Edits to a nanobody modelled against a rhodanese domain-containing protein

The target is a rhodanese domain-containing protein from Hyphomonadaceae.

Target sequence: MGLFDKLFGGSSRPAIPQIDPADANDRVRKKQLILVDVRTESEWESGIPKGAHTVTLGDPRMVDTIYGFMKEDASAPVAVICRSGMRSGRAAKLLAGAGFTDVSNVRGGMMAWTAANLPVKQYRK

The site combines a hydrophobic stretch near the target's N terminus with helices and loops further along the chain. The binder is a 118-residue nanobody, numbered sequentially rather than by an antibody convention.

Starting design: EVQLVESGGGLVQPGGSLRLSCAASDYTISPLNTGWYRQAPGKGREFVAAILITLKTNYADSVKGRFTISRDNSKNTVYLQMNSLRAEDTAVYYCAALLLTVDTSEYWGQGTQVTVSS

Predicted starting complex, target first:
């Protein structure tokens, strides 16, 4: 166990639950889930999930920004989405390391979201 | 780059109190998971306390109930209030921080000496 393990949000890194796009969309629509698109701005220009917030994975303020979206409630349900699920899996682990307790990764990312014909909206900078 | 500067160490009698400070410069403290470690002579560094971005705290069993970690974003500083000090608390205390990004970065201060002695 490394010296810095105690500065992460637990003694070991838990597996991040996956959530299916349709379930995520339903919970976002019911205001029961905060959804965050962690892709790049150029990717957002082609559309983001309806109801999603945006902050790129590479932003050094990503975790603090997401905490703000959740109105500083680390226990609120939050899901992250990227293109395929890989970048958002990394984002989810960072959120868990910061002490967020209910973090999910959207299975299959935007690829699965669009394949399921789920709603998207225009990104406005 | 994040720079951490500790202060508040010193010589104190058993049962006394000290407050350590860890001021961040060149970066804001709020997006960092921050903590305190200590190292007694001839021993490895050991965990003391942590405060996460979300303000969740963790403590080593040996200090629970005696030490309190806190963060003041307006002063860009993390504190360790140490009460009921014992001889075994004698050590160099180091502030540590994690910047949680894709390339998570680890930062250490230079340390501040705490000596608990009659």
């Amino acid at each position: 166990m490394g010296l810095f393990d105690k500065l992460f949000g637990g003694s070991s890194r838990p597996a991040i639950p996956q959530i299916d796009p349709a379930d995520a969309n339903d919970r976002v629509r019911k205001k029961q889930l905060i959804l965050v698109d962690v892709r790049t701005e150029s990717e957002w220009e082609s559309g983001i999930p309806k109801g999603a917030h945006t902050v790129t994975l590479g932003d050094p303020r990503m975790v603090d920004t997401i905490y703000g979206f959740m109105k500083e409630d680390a226990s609120a349900p939050v899901a992250v989405i990227c293109r395929s699920g890989m970048r958002s899996g990394r984002a989810a682990k960072l959120l868990a390391g910061a002490g967020f307790t209910d973090v999910s990764n959207v299975r299959g990312g935007m690829m699965a979201w669009t394949a399921a014909n789920l709603p998207v909206k225009q990104y406005r900078k | 780059e994040v720079q951490l500067v500790e202060s508040g160490g010193g010589l104190v009698q058993p049962g006394g109190s000290l407050r350590l400070s860890c001021a961040a410069s060149d970066y804001t403290i709020s997006p960092l998971n921050t903590g305190w470690y200590r190292q007694a002579p001839g021993k490895g560094r050991e965990f003391v306390a942590a405060i996460l971005i979300t303000l969740k705290t963790n403590y080593a069993d040996s200090v629970k109930g005696r030490f309190t970690i806190s963060r003041d974003n307006s002063k860009n500083t993390v504190y360790l209030q140490m009460n009921s000090l014992r001889a075994e608390d004698t050590a160099v205390y180091y502030c540590a921080a994690l910047l949680l990004t894709v390339d998570t970065s680890e930062y250490w201060g230079q340390g501040t000496q705490v000596t608990v002695s009659s």

All structures and outcomes here are a model's estimates, and none has been measured. Each trial is compared with the current lead, initially the starting design. All edits are in the binder.

Trial 1. Binding is evaluated for N to M at position 33, which is predicted to hurt greatly. In CDR1, N33 hydrogen-bonds to the backbone of target L7 and G97 and packs against L7. Methionine rests on target F8 instead and cannot replace those bonds, which probably explains the loss. The edit is dropped.

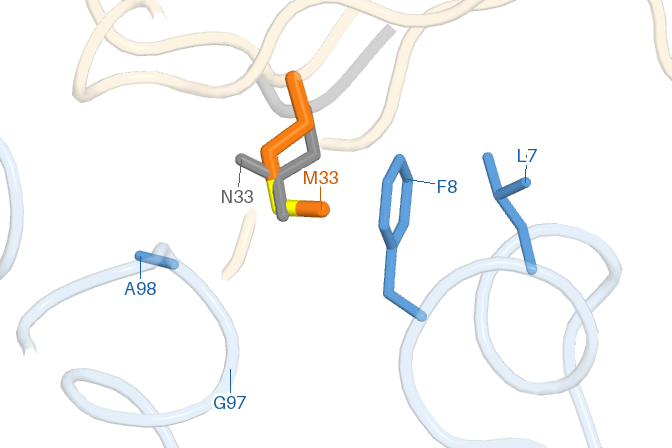
N to M at position 33 near target L7, F8, G97 and A98, with the old side chain gray, the new one orange and target residues blue. Each close-up shows one of several predicted models, with close polar atoms joined by dashes; the text counts only contacts that most of the models share.

Trial 2. With G to Y at position 35, interaction with the target is predicted to be favoured. Glycine only grazes target L7, whereas the aromatic ring packs against it, plausibly filling spare room. Binder T54 gains a backbone-to-backbone hydrogen bond with target A98, while binder Y37 loses its bond to target L3. This variant becomes the current lead.

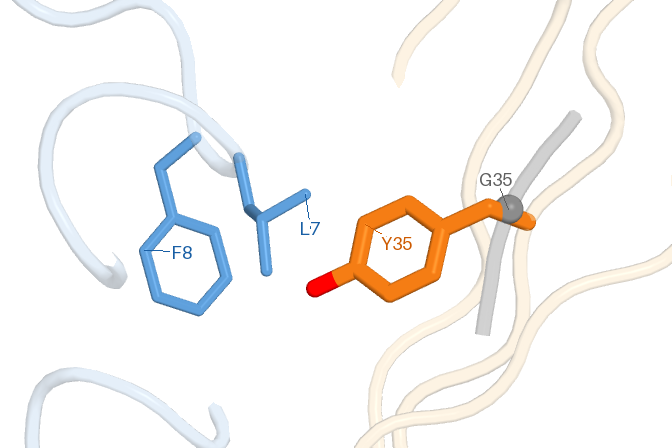
G to Y at position 35, beside target L7 and F8.

Trial 3. Together, T to P at position 28, T to V at 34, L to R at 55 and N to Y at 58 strengthen predicted binding. Proline gives up threonine's hydrogen bond to target R61, but binder S30 gains bonds to target R61 and D64. The other edited positions have no stable target contact before or after. No single edit can be credited, and all four carry forward.

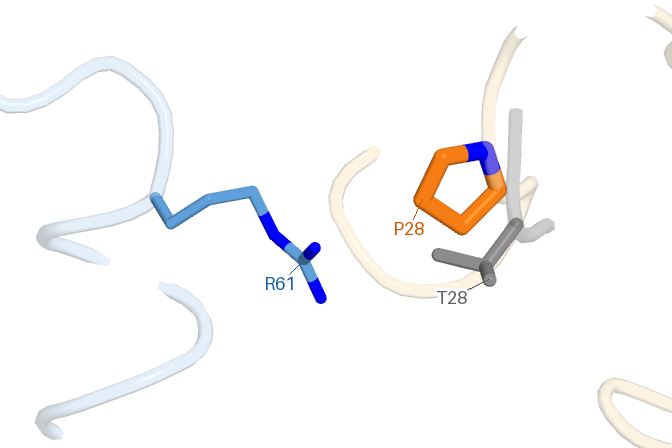
T to P at position 28, beside target R61.

Trial 4. Evaluated alone, L to F at position 32 neither helps nor hurts predicted binding. Neither side chain keeps a contact with the target, although the backbone of binder T54 gains a hydrogen bond to target Y67. The current lead stands.

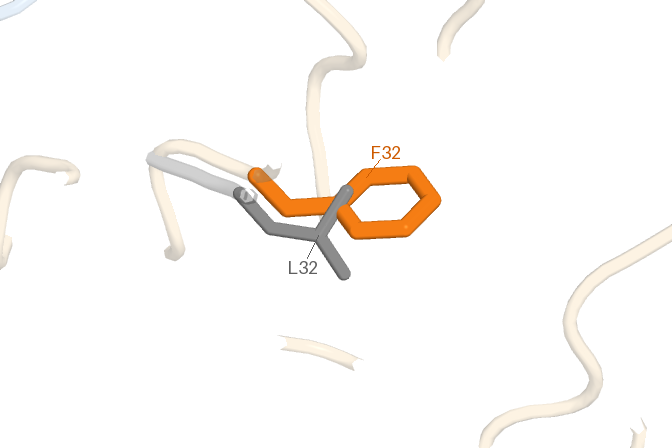
L to F at position 32, with no target residue close enough to draw.

Trial 5. Under Y to K at position 27, N to G at 33 and T to V at 54, interaction is predicted to be strongly disfavoured. Lysine loses tyrosine's light contact with target P60 and R61, and glycine loses the bond to target G97. Valine still packs against target Y67, A74, G99 and F100, but lacks threonine's hydroxyl, and the bonds to target A98 disappear. Lost backbone bonding is a likely cause, though the edits are not separated. None is kept.

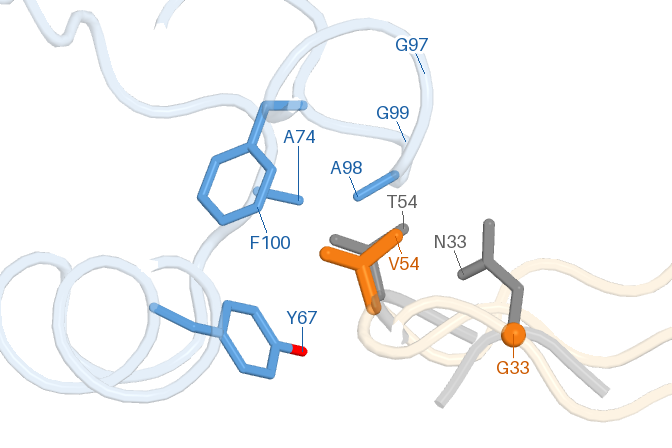
T to V at position 54 and N to G at 33, near target Y67, G97, A98 and F100.

Trial 6. Combining S to H at position 30, Y to M at 35, A to M at 96 and L to D at 98 sharply weakens predicted binding. Histidine keeps the bond to target D64 but not R61. Binder M35 packs against target L3, as tyrosine does in the current lead, while binder M96 loses contact with it. Aspartate gives up leucine's packing on target F4, and its charge probably suits that nonpolar surface poorly. The set is discarded.

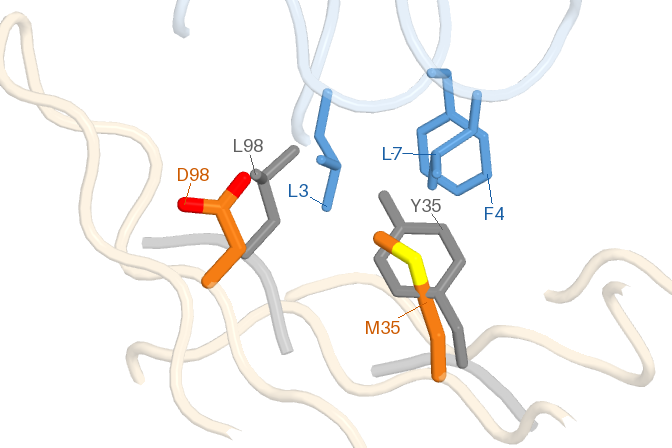
Y to M at position 35 and L to D at 98, near target L3, F4 and L7.

Trial 7. Binding is evaluated for T to S at position 104, which makes no clear predicted difference. Threonine only brushes target F4 and L94, and serine only L94, so the missing methyl group appears to matter little. The current lead is unchanged.

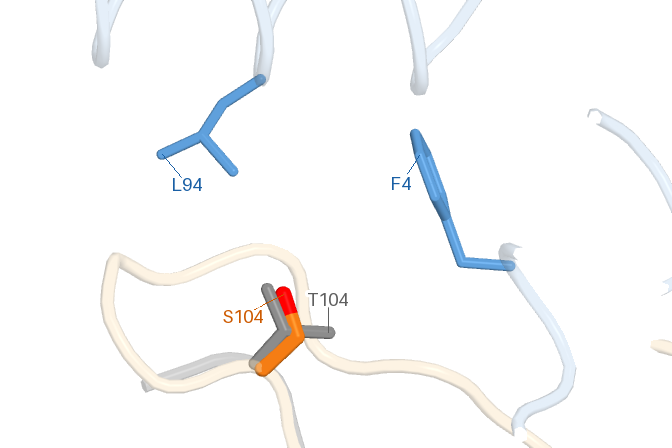
T to S at position 104, near target F4 and L94.

Trial 8. With E to L at position 106, interaction is predicted to be strongly disfavoured. This CDR3 glutamate packs against target L3 and hydrogen-bonds to its backbone. Leucine does neither, and binder T54 also loses its backbone-to-backbone bond with target A98. Even beside hydrophobic residues, exposed backbone seems to reward a polar partner. Glutamate stays.

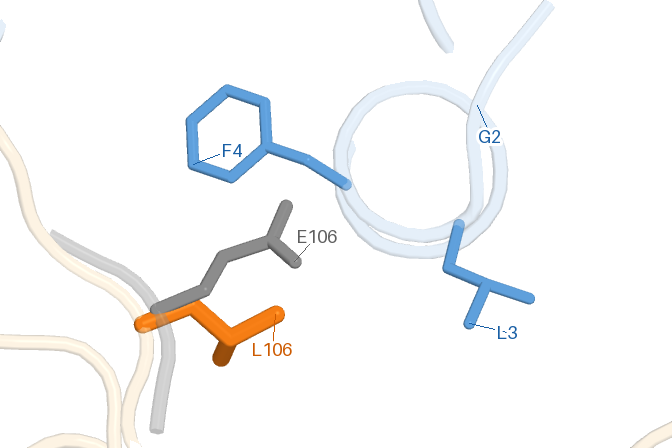
E to L at position 106, near target G2, L3 and F4.

Trial 9. Changing Y to R at position 27, A to S at 97 and L to F at 99 greatly weakens predicted binding. The original residues lightly touch target P60 and R61, L3, and P60, respectively. The variant cannot be placed reliably on the target, and such slight contacts do not explain why. It is set aside.

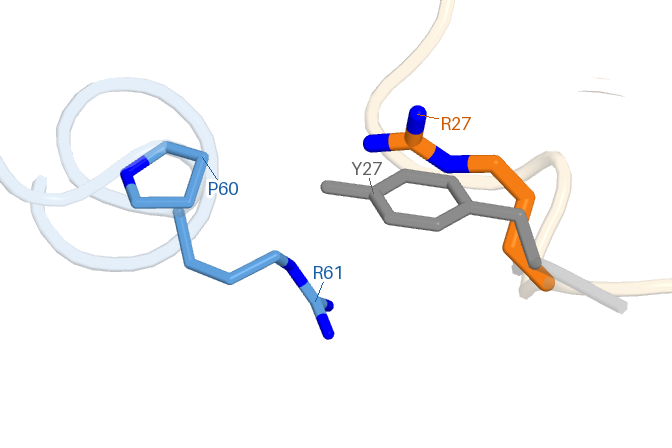
Y to R at position 27, laid onto the earlier design's pose near target P60 and R61.

Trial 10. Binding is evaluated for S to V at position 30, Y to S at 35, L to R at 98 and T to D at 104, which together are predicted to hurt. Valine packs against target D64 but cannot make serine's hydrogen bonds. The other new residues hold no contact, giving up packing on target L3 and F4. Both losses may contribute, and the edits are dropped.

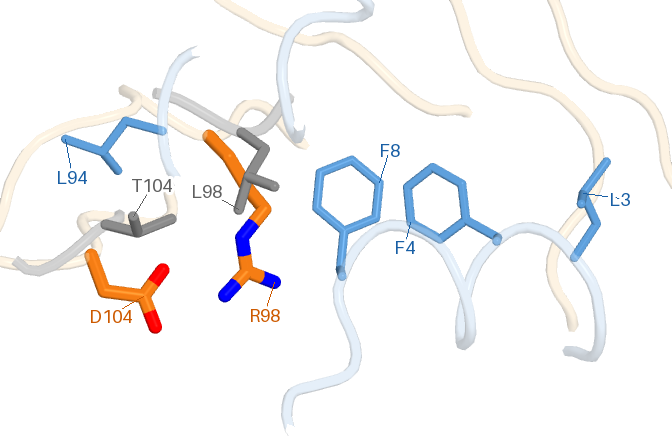
L to R at position 98 and T to D at 104, near target L3, F4, F8 and L94.

Trial 11. Under N to Y at position 33, interaction is predicted to be strongly disfavoured. Asparagine bonds to the backbone of target G97, whereas the variant has no dependable modelled pose. As with methionine, a larger residue appears unable to stand in for the short amide. Asparagine stays.

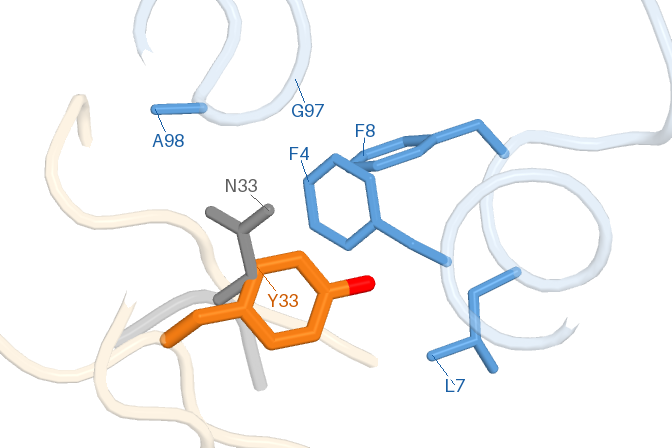
N to Y at position 33, near target L7, F8, G97 and A98.

Trial 12. The edit V to Q at position 102 leaves predicted binding about as it is. Both side chains pack against target L57, suggesting that this CDR3 contact tolerates a longer, polar residue. The current lead keeps valine.

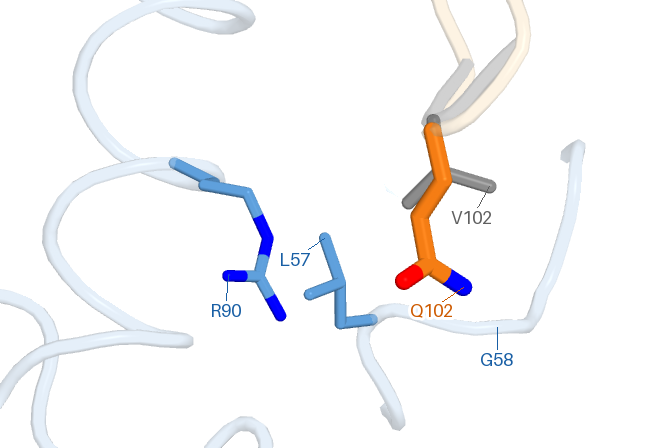
V to Q at position 102, near target L57, G58 and R90.

Trial 13. Evaluated together, Y to N at position 35, A to L at 50 and L to G at 52 hurt predicted binding greatly. The edits remove side chains that pack against target L3 and A98, and add bulk at binder position 50, which has no lasting contact. The variant's placement is uncertain, so lost packing is only a possible cause. None carries forward.

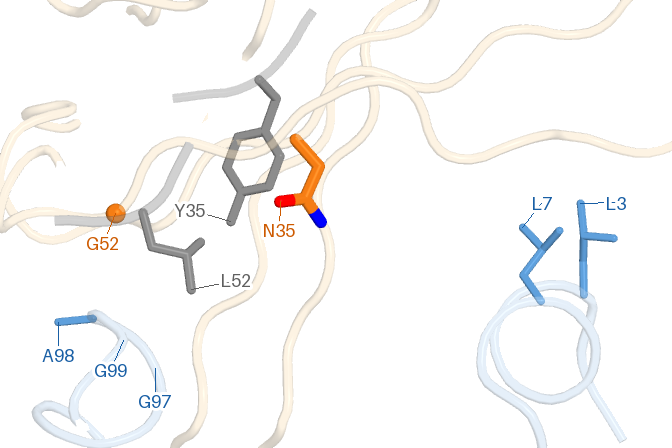
L to G at position 52 and Y to N at 35, near target L3, L7, G97 and A98.

Trial 14. With S to G at position 30, P to G at 31, L to F at 100 and V to I at 102, interaction is predicted to be strongly disfavoured. The glycines lose the bonds and packing at target R61 and D64, and may loosen CDR1. Phenylalanine adds target L94 to leucine's contacts with G97 and A98, and isoleucine stays on target L57. However, binder N33 loses its bond to target G97, and binder L52 and I53 lose packing on target A98 and V63. The set is rejected.

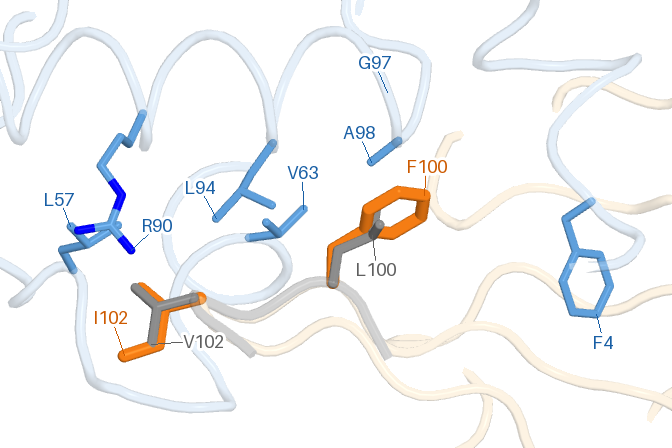
L to F at position 100 and V to I at 102, near target L57, L94, G97 and A98.

Trial 15. Combining L to F at position 32, Y to G at 35 and T to S at 104 strengthens predicted binding. Position 32 remains out of contact, and serine just grazes target F8. Glycine surrenders tyrosine's packing on target L3, but binder N33 regains its packing and backbone bond at target L7, and binder Y37 its bond to L3. The edits at 32 and 104 are each neutral alone, which points toward glycine without isolating it. Since tyrosine helps in trial 2, the preference at 35 probably depends on other residues. This becomes the current lead.

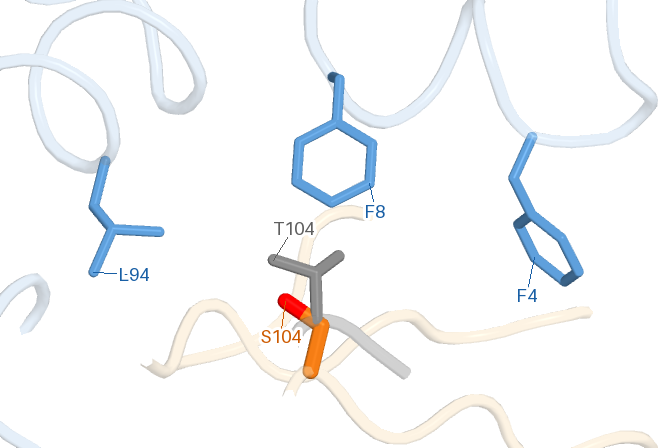
T to S at position 104, near target F4, F8 and L94.

Trial 16. Binding is evaluated for T to M at position 101, which is predicted neither to help nor to hurt. Both residues pack against target P60, and the longer chain finds no new partner. Threonine is retained.

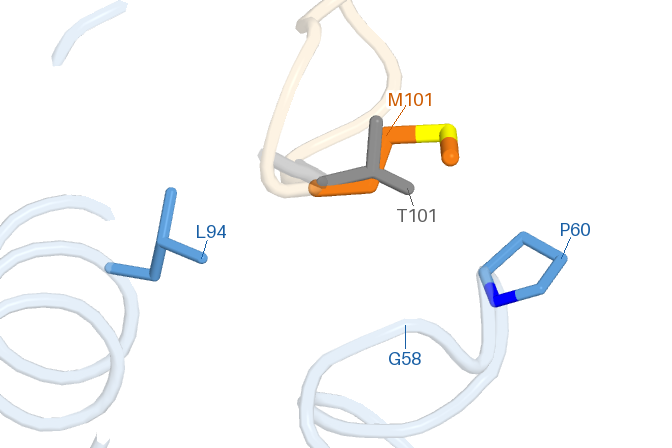
T to M at position 101, near target G58, P60 and L94.

Trial 17. Under S to G at position 30, Y to H at 58, L to R at 99 and V to Y at 102, interaction is predicted to be strongly disfavoured. Glycine again forfeits the bonds to target R61 and D64, a plausible contributor. Histidine shifts a faint contact from target K6 to L7, arginine loses one with target P60, and tyrosine keeps the packing on target L57. Binder N33 also stops packing against target L7. The current lead stands.

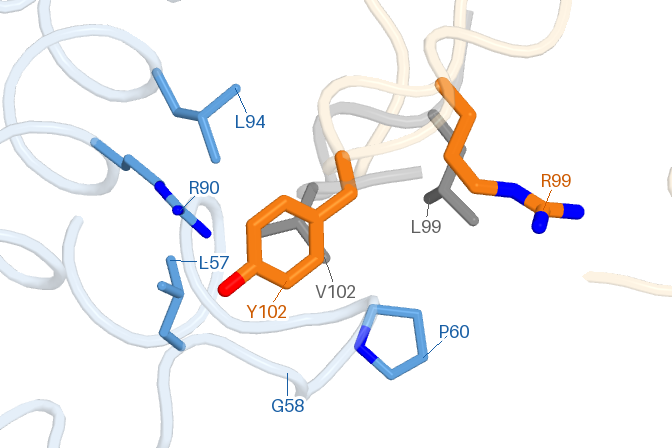
V to Y at position 102 and L to R at 99, near target L57, P60, R90 and L94.

Trial 18. Changing N to L at position 33, L to W at 100 and E to L at 106 greatly weakens predicted binding. The original residues bond to the backbone of target L7 and G97, pack against target F8 and A98, and pack against target F4, respectively. No reliable pose emerges. The result fits the earlier losses at 33 and 106, leaving tryptophan's effect unknown. The edits are dropped.

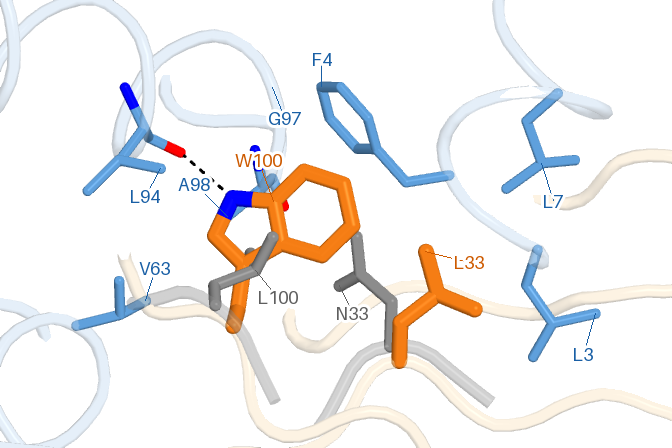
L to W at position 100 and N to L at 33, near target L7, L94, G97 and A98.

The best design overall comes from trial 15. It has a confidently modelled interface and is predicted to bind far better than the start. It carries P28, F32, V34, R55, Y58 and S104, with position 35 back at glycine.

Final design: EVQLVESGGGLVQPGGSLRLSCAASDYPISPFNVGWYRQAPGKGREFVAAILITRKTYYADSVKGRFTISRDNSKNTVYLQMNSLRAEDTAVYYCAALLLTVDSSEYWGQGTQVTVSS

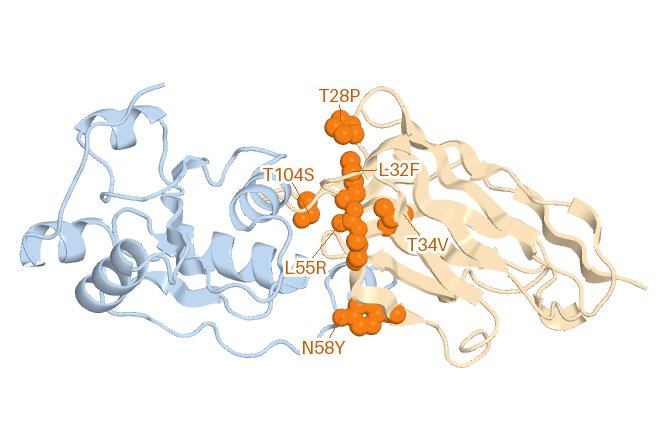
The final complex, with the target pale blue, the binder pale orange and side chains that differ from the start as orange spheres.

Against this target, the predictions favour hydrophobic packing anchored by hydrogen bonds to the target's backbone. The clearest preferences are for binder N33, whose short amide reaches target L7 and G97, and binder E106, beside target L3 and F4. Evidence from combined edits also supports small hydroxyl-bearing residues: binder S30 at target R61 and D64, and binder T54 at target A98. Binder L52, I53, L98 and L100 supply nonpolar packing across target L7, F8, V63 and A98, while framework Y37, F47 and W108 cover target L3, F4 and K6.

Binder positions 32, 101, 102 and 104 tolerate the single edits tried, and the preferred size at 35 appears to depend on context. The predictions argue against replacing N33 or putting leucine at 106 and, less directly, against a charge at 98 or glycine at 30, 31 or 52.